The target is a VOC family protein from Microbacteriaceae.

Target sequence: MLKQMHAVLPAADLARARKYYHDVLGMDAAEEHEQGQLLTYYVDGSAFDIYQTENAGTAKNTQLCFGTDDLDAEMRTMRERGVVFEEFEIPGVMKTENGVVTDEESRTAWFRDSEGNFLCVTQRLDAGMRSGDRSPTDAQMGGGM

Starting minibinder: SEIDIDSLLAVISYYIDVYTWQGPWTPRQREEVRRLIDYAERLADAVNASPAVRRQIATMRRILDRQ

Predicted complex (target, then binder):
């Protein structure tokens, strides 16, 4: 029986990643495994690992997305700690405005961690014409498995 | 201003995955992904992208075509 699900991120320099997640994202590793080659993090009841490998920064997908109830507040805090959010325009399709892509259902911002992993933060919008039922923001994360 | 090809692929794959998880794609979602893939093909040509990048774009197109 499957139980818990969590993401696994690569790091070319795990010590650098540990420092980045602590200093920039305000996260501390809760567990160390495999003789210090794998760190486990817990975020609001979910888990992800970071592990030592030469393959960091080579993924061609969004590797992890965090949910938030207040994207503007999180982005403010993260910028103060040194995060630079991606800014881009894809003509006729989408663009960032102050780091945010907005559609009818969500607001999403992307950034890279110290290891070059492509990450996002997303806030689900509770539009009046949509149901008041909560959509699980975290259930829609996990691109690039 | 200009998105690099790797970041563009990461954005496209995110929307492909999210739309796939929530059920059948809507016409709006399909059109959005189609335009993103069309742009990715043009950008890949402009930057002379590697065969690996071009294969990934082709895979995304196959996924789109099945929607």
């Amino acid at each position: 029986m499957l139980k818990q699900m969590h993401a696994v991120l690569p790091a070319a320099d795990l010590a650098r990643a540990r420092k980045y997640y602590h200093d920039v994202l305000g996260m501390d590793a809760a567990e160390e495994h495999e003789q210090g080659q794998l760190l486990t993090y817990y975020v609001d009841g979910s888990a992800f690992d970071i592990y030592q490998t030469e393959n960091a920064g080579t993924a061609k997908n969004t590797q992890l997305c965090f949910g938030t109830d207040d994207l503007d507040a999180e982005m403010r805090t993260m910028r103060e700690r040194g995060v630079v959010f991606e800014e881009f325009e894809i003509p006729g399709v989408m663009k960032t405005e102050n780091g945010v892509v907005t559609d009818e259902e969500s607001r999403t911002a992307w950034f890279r961690d110290s290891e070059g992993n492509f990450l996002c933060v997303t806030q689900r919008l509770d539009a009046g014409m949509r149901s008041g039922d909560r959509s699980p923001t975290d259930a829609q994360m996990g691109g690039g498995m | 201003s200009e998105i690099d090809i790797d970041s563009l692929l990461a954005v496209i794959s995110y929307y492909i995955d999210v739309y796939t998880w929530q059920g059948p794609w809507t016409p709006r979602q399909r059109e959005e992904v189609r335009r993103l893939i069309d742009y990715a093909e043009r950008l890949a040509d402009a930057v002379n992208a590697s065969p690996a990048v071009r294969r990934q774009i082709a895979t995304m197109r196959r996924i789109l075509d099945r929607q």

Every structure and binding effect described here was predicted by computation, not measured.

The first mutant, I3V with D4A, likely made the binder looser than the starting design. In the binder's N-terminal loop, Ile3 had rested against target Phe88 and Ile90, while Asp4 had grazed target Arg112. Shortening both could have cost hydrophobic contact and charge attraction, but the mutant could not be placed reliably on the target, so that explanation is tentative.

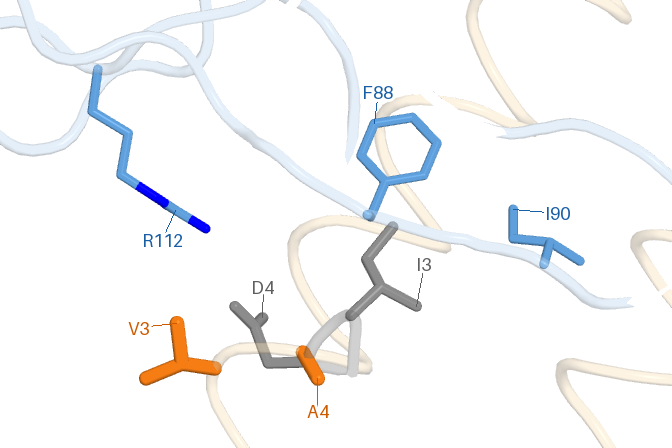
I3V and D4A overlaid on the earlier pose, with old side chains in gray, new ones in orange, and target Phe88, Ile90 and Arg112 in blue. Here and below, any dashes link polar atoms that lie close in one sampled model; the text counts only contacts that most of the models share.

The predicted interaction between the target and the S7L mutant benefited greatly. Ser7, in the binder's first helix, had hydrogen-bonded to target Arg112 and touched Phe118. Leucine gave up the hydrogen bond but reached target Glu86, Phe88 and Trp110 as well as Phe118, which binder Asp6 now also touched. This largely aromatic patch probably suited a hydrophobic side chain much better than a small hydroxyl. S7L became the current lead.

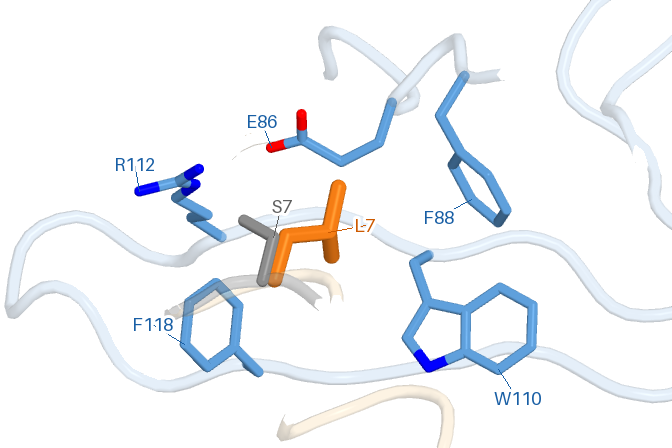
S7L among target Glu86, Phe88, Trp110, Arg112 and Phe118.

For Y15V with R35K, predicted binding went down from the current lead. Binder Tyr15, in the first helix, had lain against target Met94 and Trp110, whereas valine only brushed Met94. In the second helix, Lys35 touched target Val93 as arginine had. Other contacts slipped too, including binder Tyr14 with target Thr108. The missing ring looked the likelier cause, though the substitutions were not separated here.

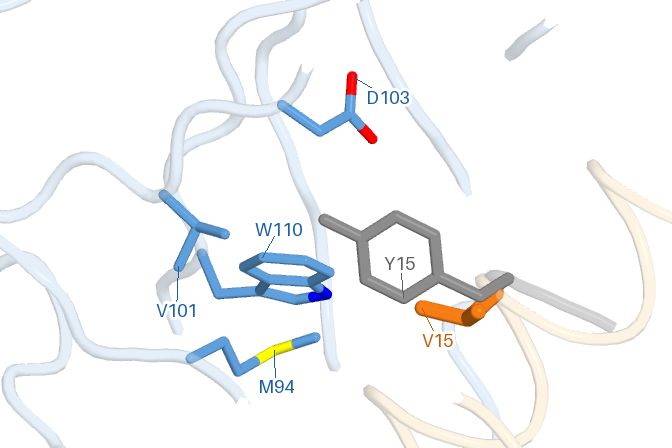
Y15V beside target Met94, Val101, Asp103 and Trp110.

The L7W mutant lost a great deal of predicted affinity relative to the current lead. Tryptophan hydrogen-bonded to target Glu86 and reached Phe111 and Arg112, but it left target Phe88, and binder Asp4 lost its salt bridge to Arg112. The indole may have been too bulky to sit where leucine did, and its new contacts evidently did not compensate.

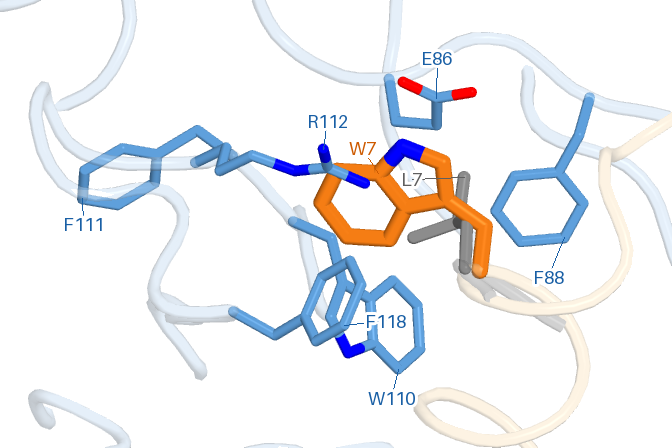
L7W with target Glu86, Phe88, Trp110, Phe111, Arg112 and Phe118.

With I3L and Y15F, the binder was predicted to grip the target worse than the current lead did. Binder Leu3 kept target Phe88 but let go of Ile90, and binder Leu7 lost target Trp110. Phe15 on the binder still met target Met94 and Trp110. Either the altered branching at position 3 or the missing hydroxyl at 15 could have been responsible.

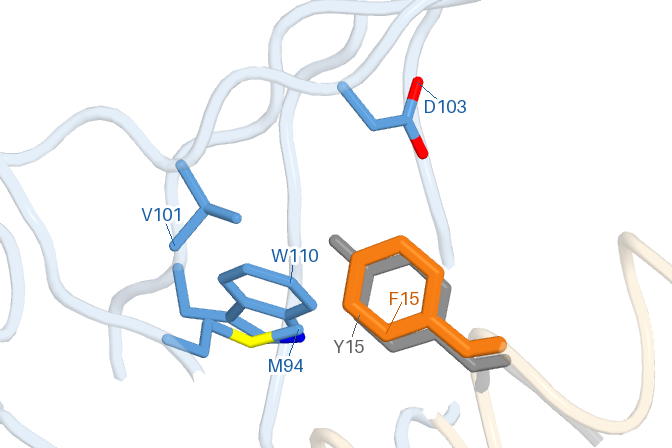
Y15F near target Met94, Val101, Asp103 and Trp110.

Y15I with V18T likely made a looser binder than the current lead. Binder Ile15 reached target Met94 but not Trp110, and position 18, further along the first helix, had no stable partner as either valine or threonine. Binder Ile3, Leu7 and Tyr14 also parted from target Ile90, Trp110 and Thr108, respectively, suggesting a less snug fit along the helix.

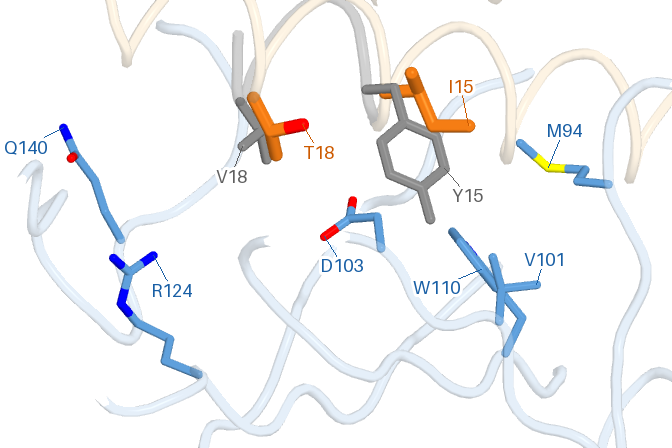
Y15I and V18T with target Met94, Val101, Asp103, Trp110, Arg124 and Gln140.

With Y15I alone, the modelled interaction suffered compared with the current lead. Isoleucine again held only target Met94, while binder Tyr14 lost target Thr108 and binder Glu32 lost Met94. Y15I was therefore unfavorable even without V18T. Hydrophobicity alone seemed insufficient here, perhaps because a short, branched side chain could not cover the same surface as a ring.

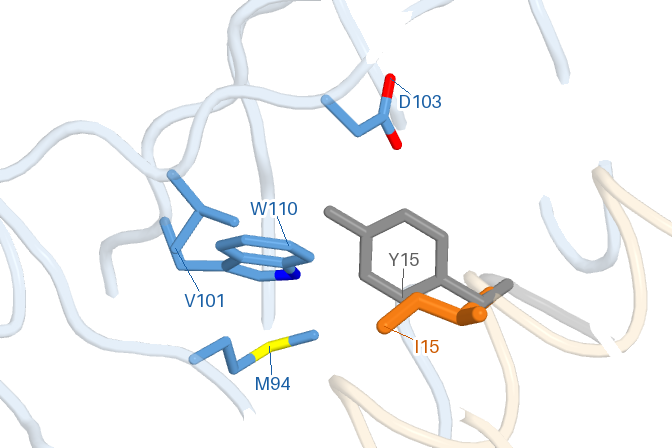
Y15I facing target Met94, Val101, Asp103 and Trp110.

For Y19R with E32L, computed binding went up over the current lead. Binder Tyr19 had only skimmed target Asp103, but arginine at this first-helix position formed salt bridges with target Asp103 and Glu105 and a hydrogen bond with Ser106. In the second helix, Leu32 kept glutamate's contact with target Met94 while offering it a nonpolar neighbor. Hydrogen bonds also appeared from binder Tyr14 to target Thr122 and from binder Gln29 to target Glu105, although binder Leu7 and Tyr15 lost target Trp110. Both substitutions made chemical sense, and neither was tested alone. The pair joined S7L in the current lead.

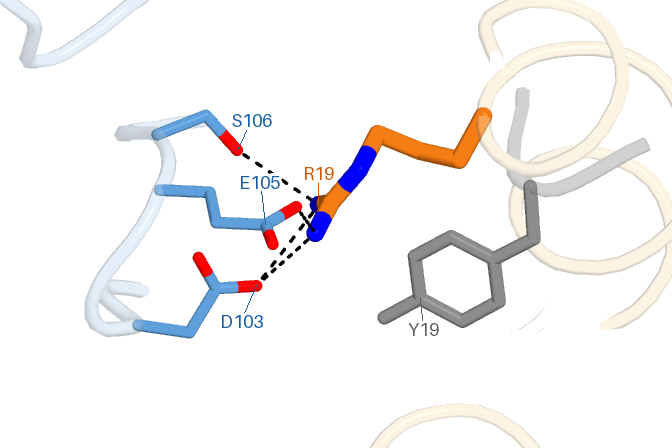
Y19R with target Asp103, Glu105 and Ser106, the old binder overlaid on the new pose.

The L7F mutant lost predicted affinity against this new lead. Phenylalanine retained target Glu86, Phe88 and Phe118 and added Trp110, which binder Tyr15 also regained. The contacts did not explain the decline, though together with L7W it suggested that leucine's shape fitted better than an aromatic ring.

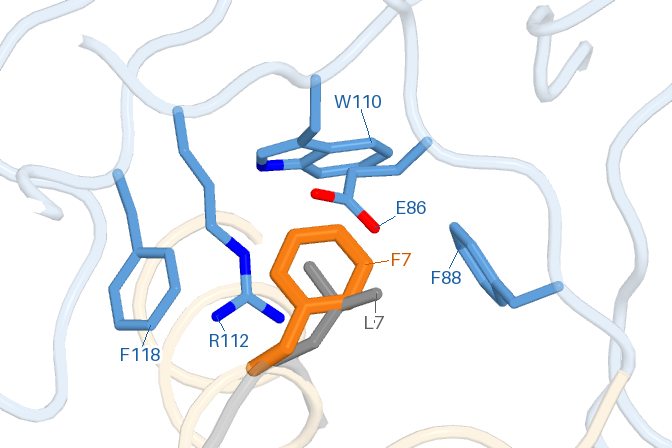
L7F among target Glu86, Phe88, Trp110, Arg112 and Phe118.

With Y15T and R19Y, the binder's predicted grip was far worse than the current lead's. Restoring tyrosine at 19 removed the salt bridges to target Asp103 and Glu105 and the hydrogen bond to Ser106, while binder Thr15 scarcely reached target Met94. Binder Ser13 also came away from target Asn61 and Thr62. Losing charge pairing and hydrophobic coverage together plausibly accounted for the large drop.

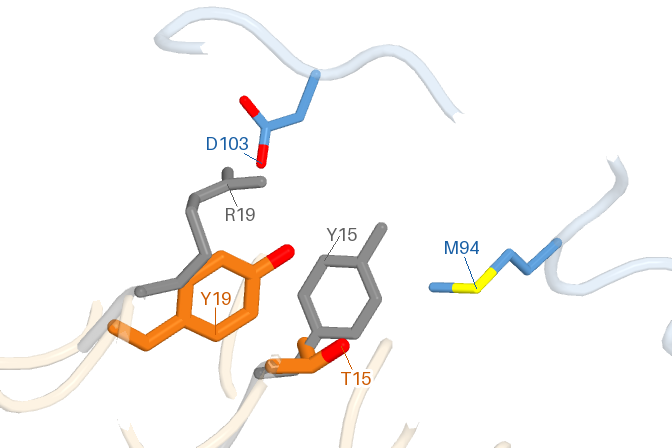
R19Y and Y15T with target Met94 and Asp103, the old binder overlaid on the new pose.

A10L with Q22M likely loosened binding relative to the current lead. In the first helix, binder Leu10 kept alanine's contacts with target Asn61, Thr62 and Phe118 and added Lys60, while binder Met22 merely leaned on target Arg124, to which glutamine had hydrogen-bonded. The salt bridges from binder Asp4 to target Arg112 and from binder Asp6 to target Lys60 disappeared. These polar losses may have outweighed the added packing.

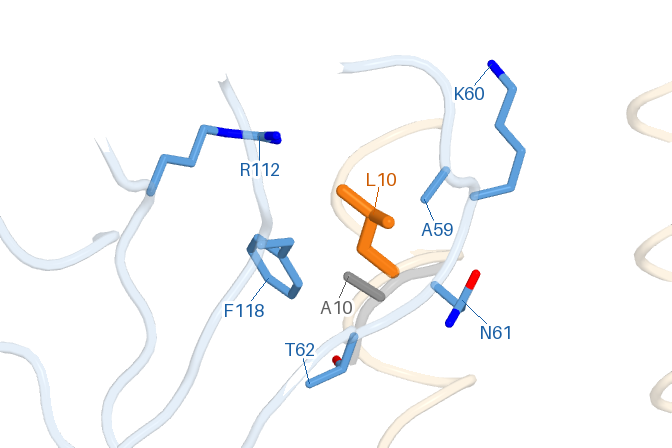
A10L beside target Lys60, Asn61, Thr62, Arg112 and Phe118.

In the I3P and S13P mutant, the computed interaction suffered relative to the current lead. Binder Pro3 still touched target Phe88 and Ile90, but binder Pro13 lost serine's hydrogen bond to the backbone of target Thr62 and hardly met Asn61. Binder Leu36 and Tyr39 also lost target Ile90 and Pro91, respectively. Proline lacks a backbone amide hydrogen and may have distorted the first helix at 13, though a cost at 3 could not be excluded.

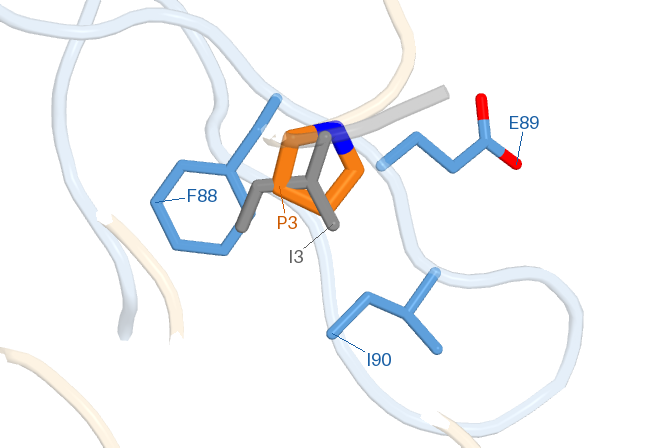
I3P next to target Phe88, Glu89 and Ile90.

For Y15M, predicted binding went down from the current lead. Methionine preserved the contact with target Met94, but the neighboring binder Tyr14 lost target Thr108 and its hydrogen bond to Thr122, touching Thr62 instead. This hinted that tyrosine at 15 mattered partly by keeping its neighbor well seated.

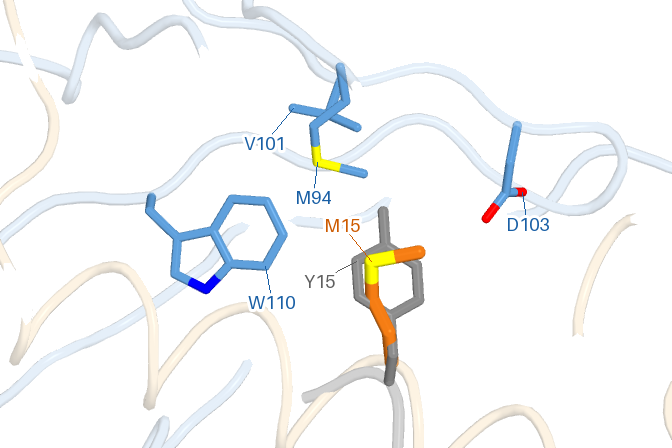
Y15M with target Met94, Val101, Asp103 and Trp110.

The mutant carrying A10L and Y15S lost much of the current lead's predicted affinity. Binder Ser15 made no lasting contact, leaving target Met94 behind. Binder Leu10 picked up target Gln63 but lost the backbone hydrogen bond to Thr62, and binder Asp6, Leu9 and Ser13 each shed a contact. Adding bulk at one point while removing it at another may have unsettled the helix.

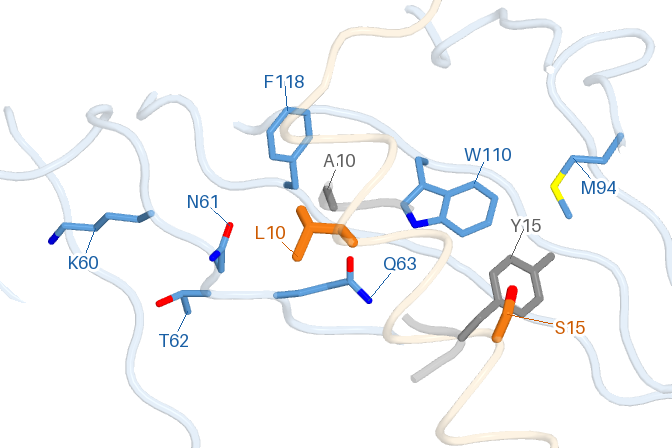
A10L and Y15S with target Asn61, Thr62, Gln63, Met94, Trp110 and Phe118.

With W21E and M60Y, the binder was predicted to grip the target better than the current lead did. Position 21, in the first helix, had no persistent target contact before or after. In the third helix, Tyr60 just brushed target Lys60, where methionine had had no steady partner. So little changed at the interface that the contacts left the gain unexplained. Both substitutions were carried into the current lead.

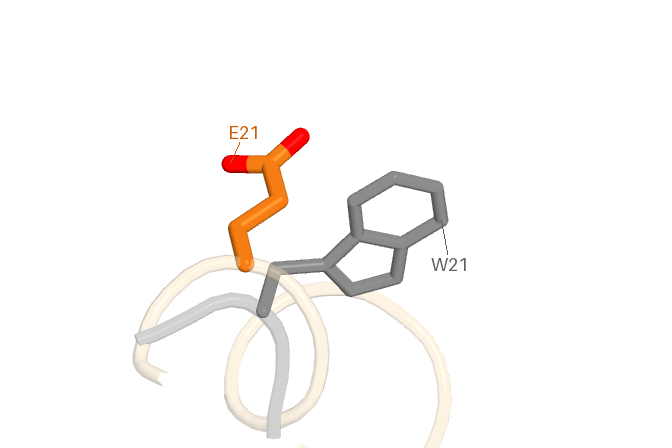
W21E on the binder, with no target residue close enough to be drawn.

R35K likely left the binder neither tighter nor looser than the current lead, and it was not kept. Lysine stayed against target Val93 but dropped arginine's hydrogen bond to the backbone of target Gly92, so that bond seemed to contribute little. This also pointed toward Y15V as the trouble in the earlier pairing, although the background had since changed.

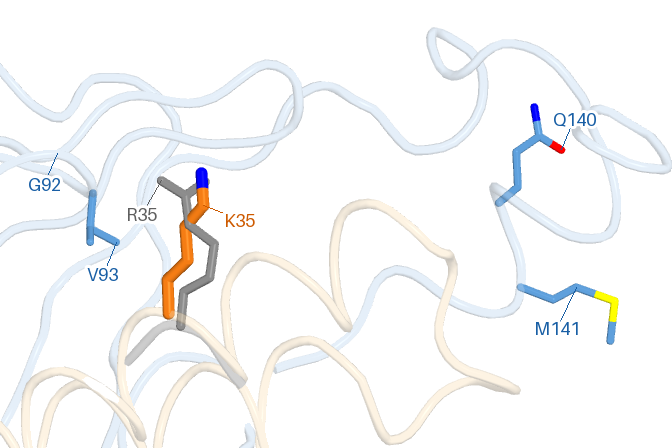
R35K near target Gly92, Val93, Gln140 and Met141.

The predicted interaction between the target and the R28K mutant was essentially unaffected, and the current lead stayed in place. Like arginine, lysine at this second-helix position lay against target Glu104 and formed a salt bridge with it. Either long, positively charged side chain appeared to serve.

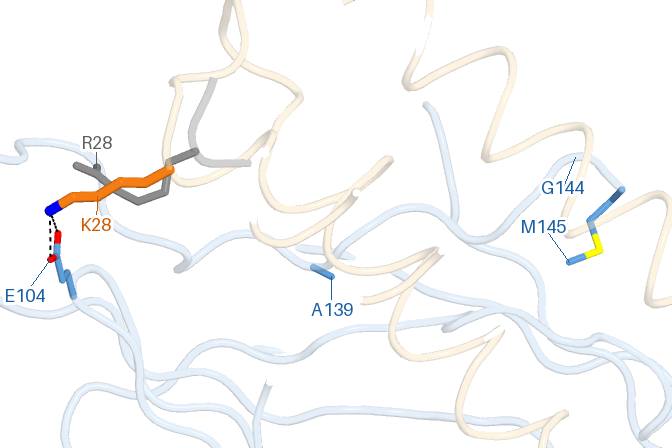
R28K with target Glu104, Ala139, Gly144 and Met145.

The best design overall combined S7L, Y19R, W21E, E32L and M60Y, and its predicted binding was far better than that of the starting design.

Final sequence: SEIDIDLLLAVISYYIDVRTEQGPWTPRQRELVRRLIDYAERLADAVNASPAVRRQIATYRRILDRQ

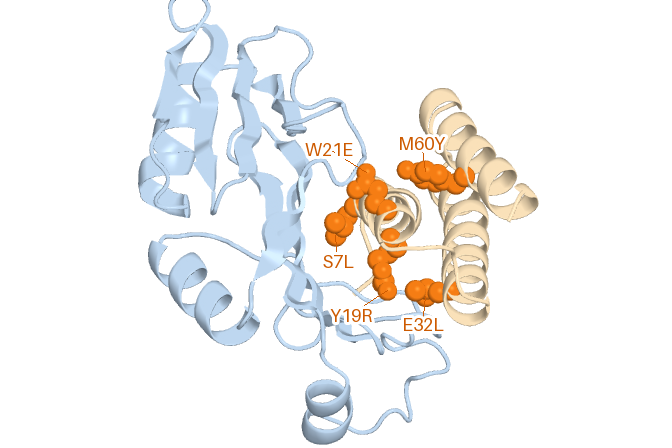
The final complex, with the target in pale blue, the binder in pale orange and the side chains that differ from the start as orange spheres.

For this target, the predictions favored a first helix carrying closely fitted hydrophobic side chains with complementary charges toward either end. The clearest preference was leucine at binder position 7, against target Phe88 and Phe118, where it beat serine, phenylalanine and tryptophan. Tyrosine was favored at 15, against target Met94, since every mutant that replaced it fared worse. Beside it, binder Tyr14 met target Thr108, Trp110, Cys120 and Thr122, though it was never varied. Binder Ile3, Leu8, Leu32, Leu36 and Tyr39 covered the largely hydrophobic target loop from Phe88 to Met94.

Around that core, the favored design paired binder Arg19 with target Asp103 and Glu105, and accepted arginine or lysine at 28 and 35. Binder Asp4 and Asp6 faced target Arg112 and Lys60. Arg19 and Leu32 earned their place as a pair, as did Glu21 and Tyr60. The predictions argued against aromatic bulk at 7 and smaller or nonaromatic side chains at 15. Less firmly, because these came only in double mutants, they also disfavored replacing Ile3, enlarging Ala10, putting proline at 13 and removing the positive charge at 19.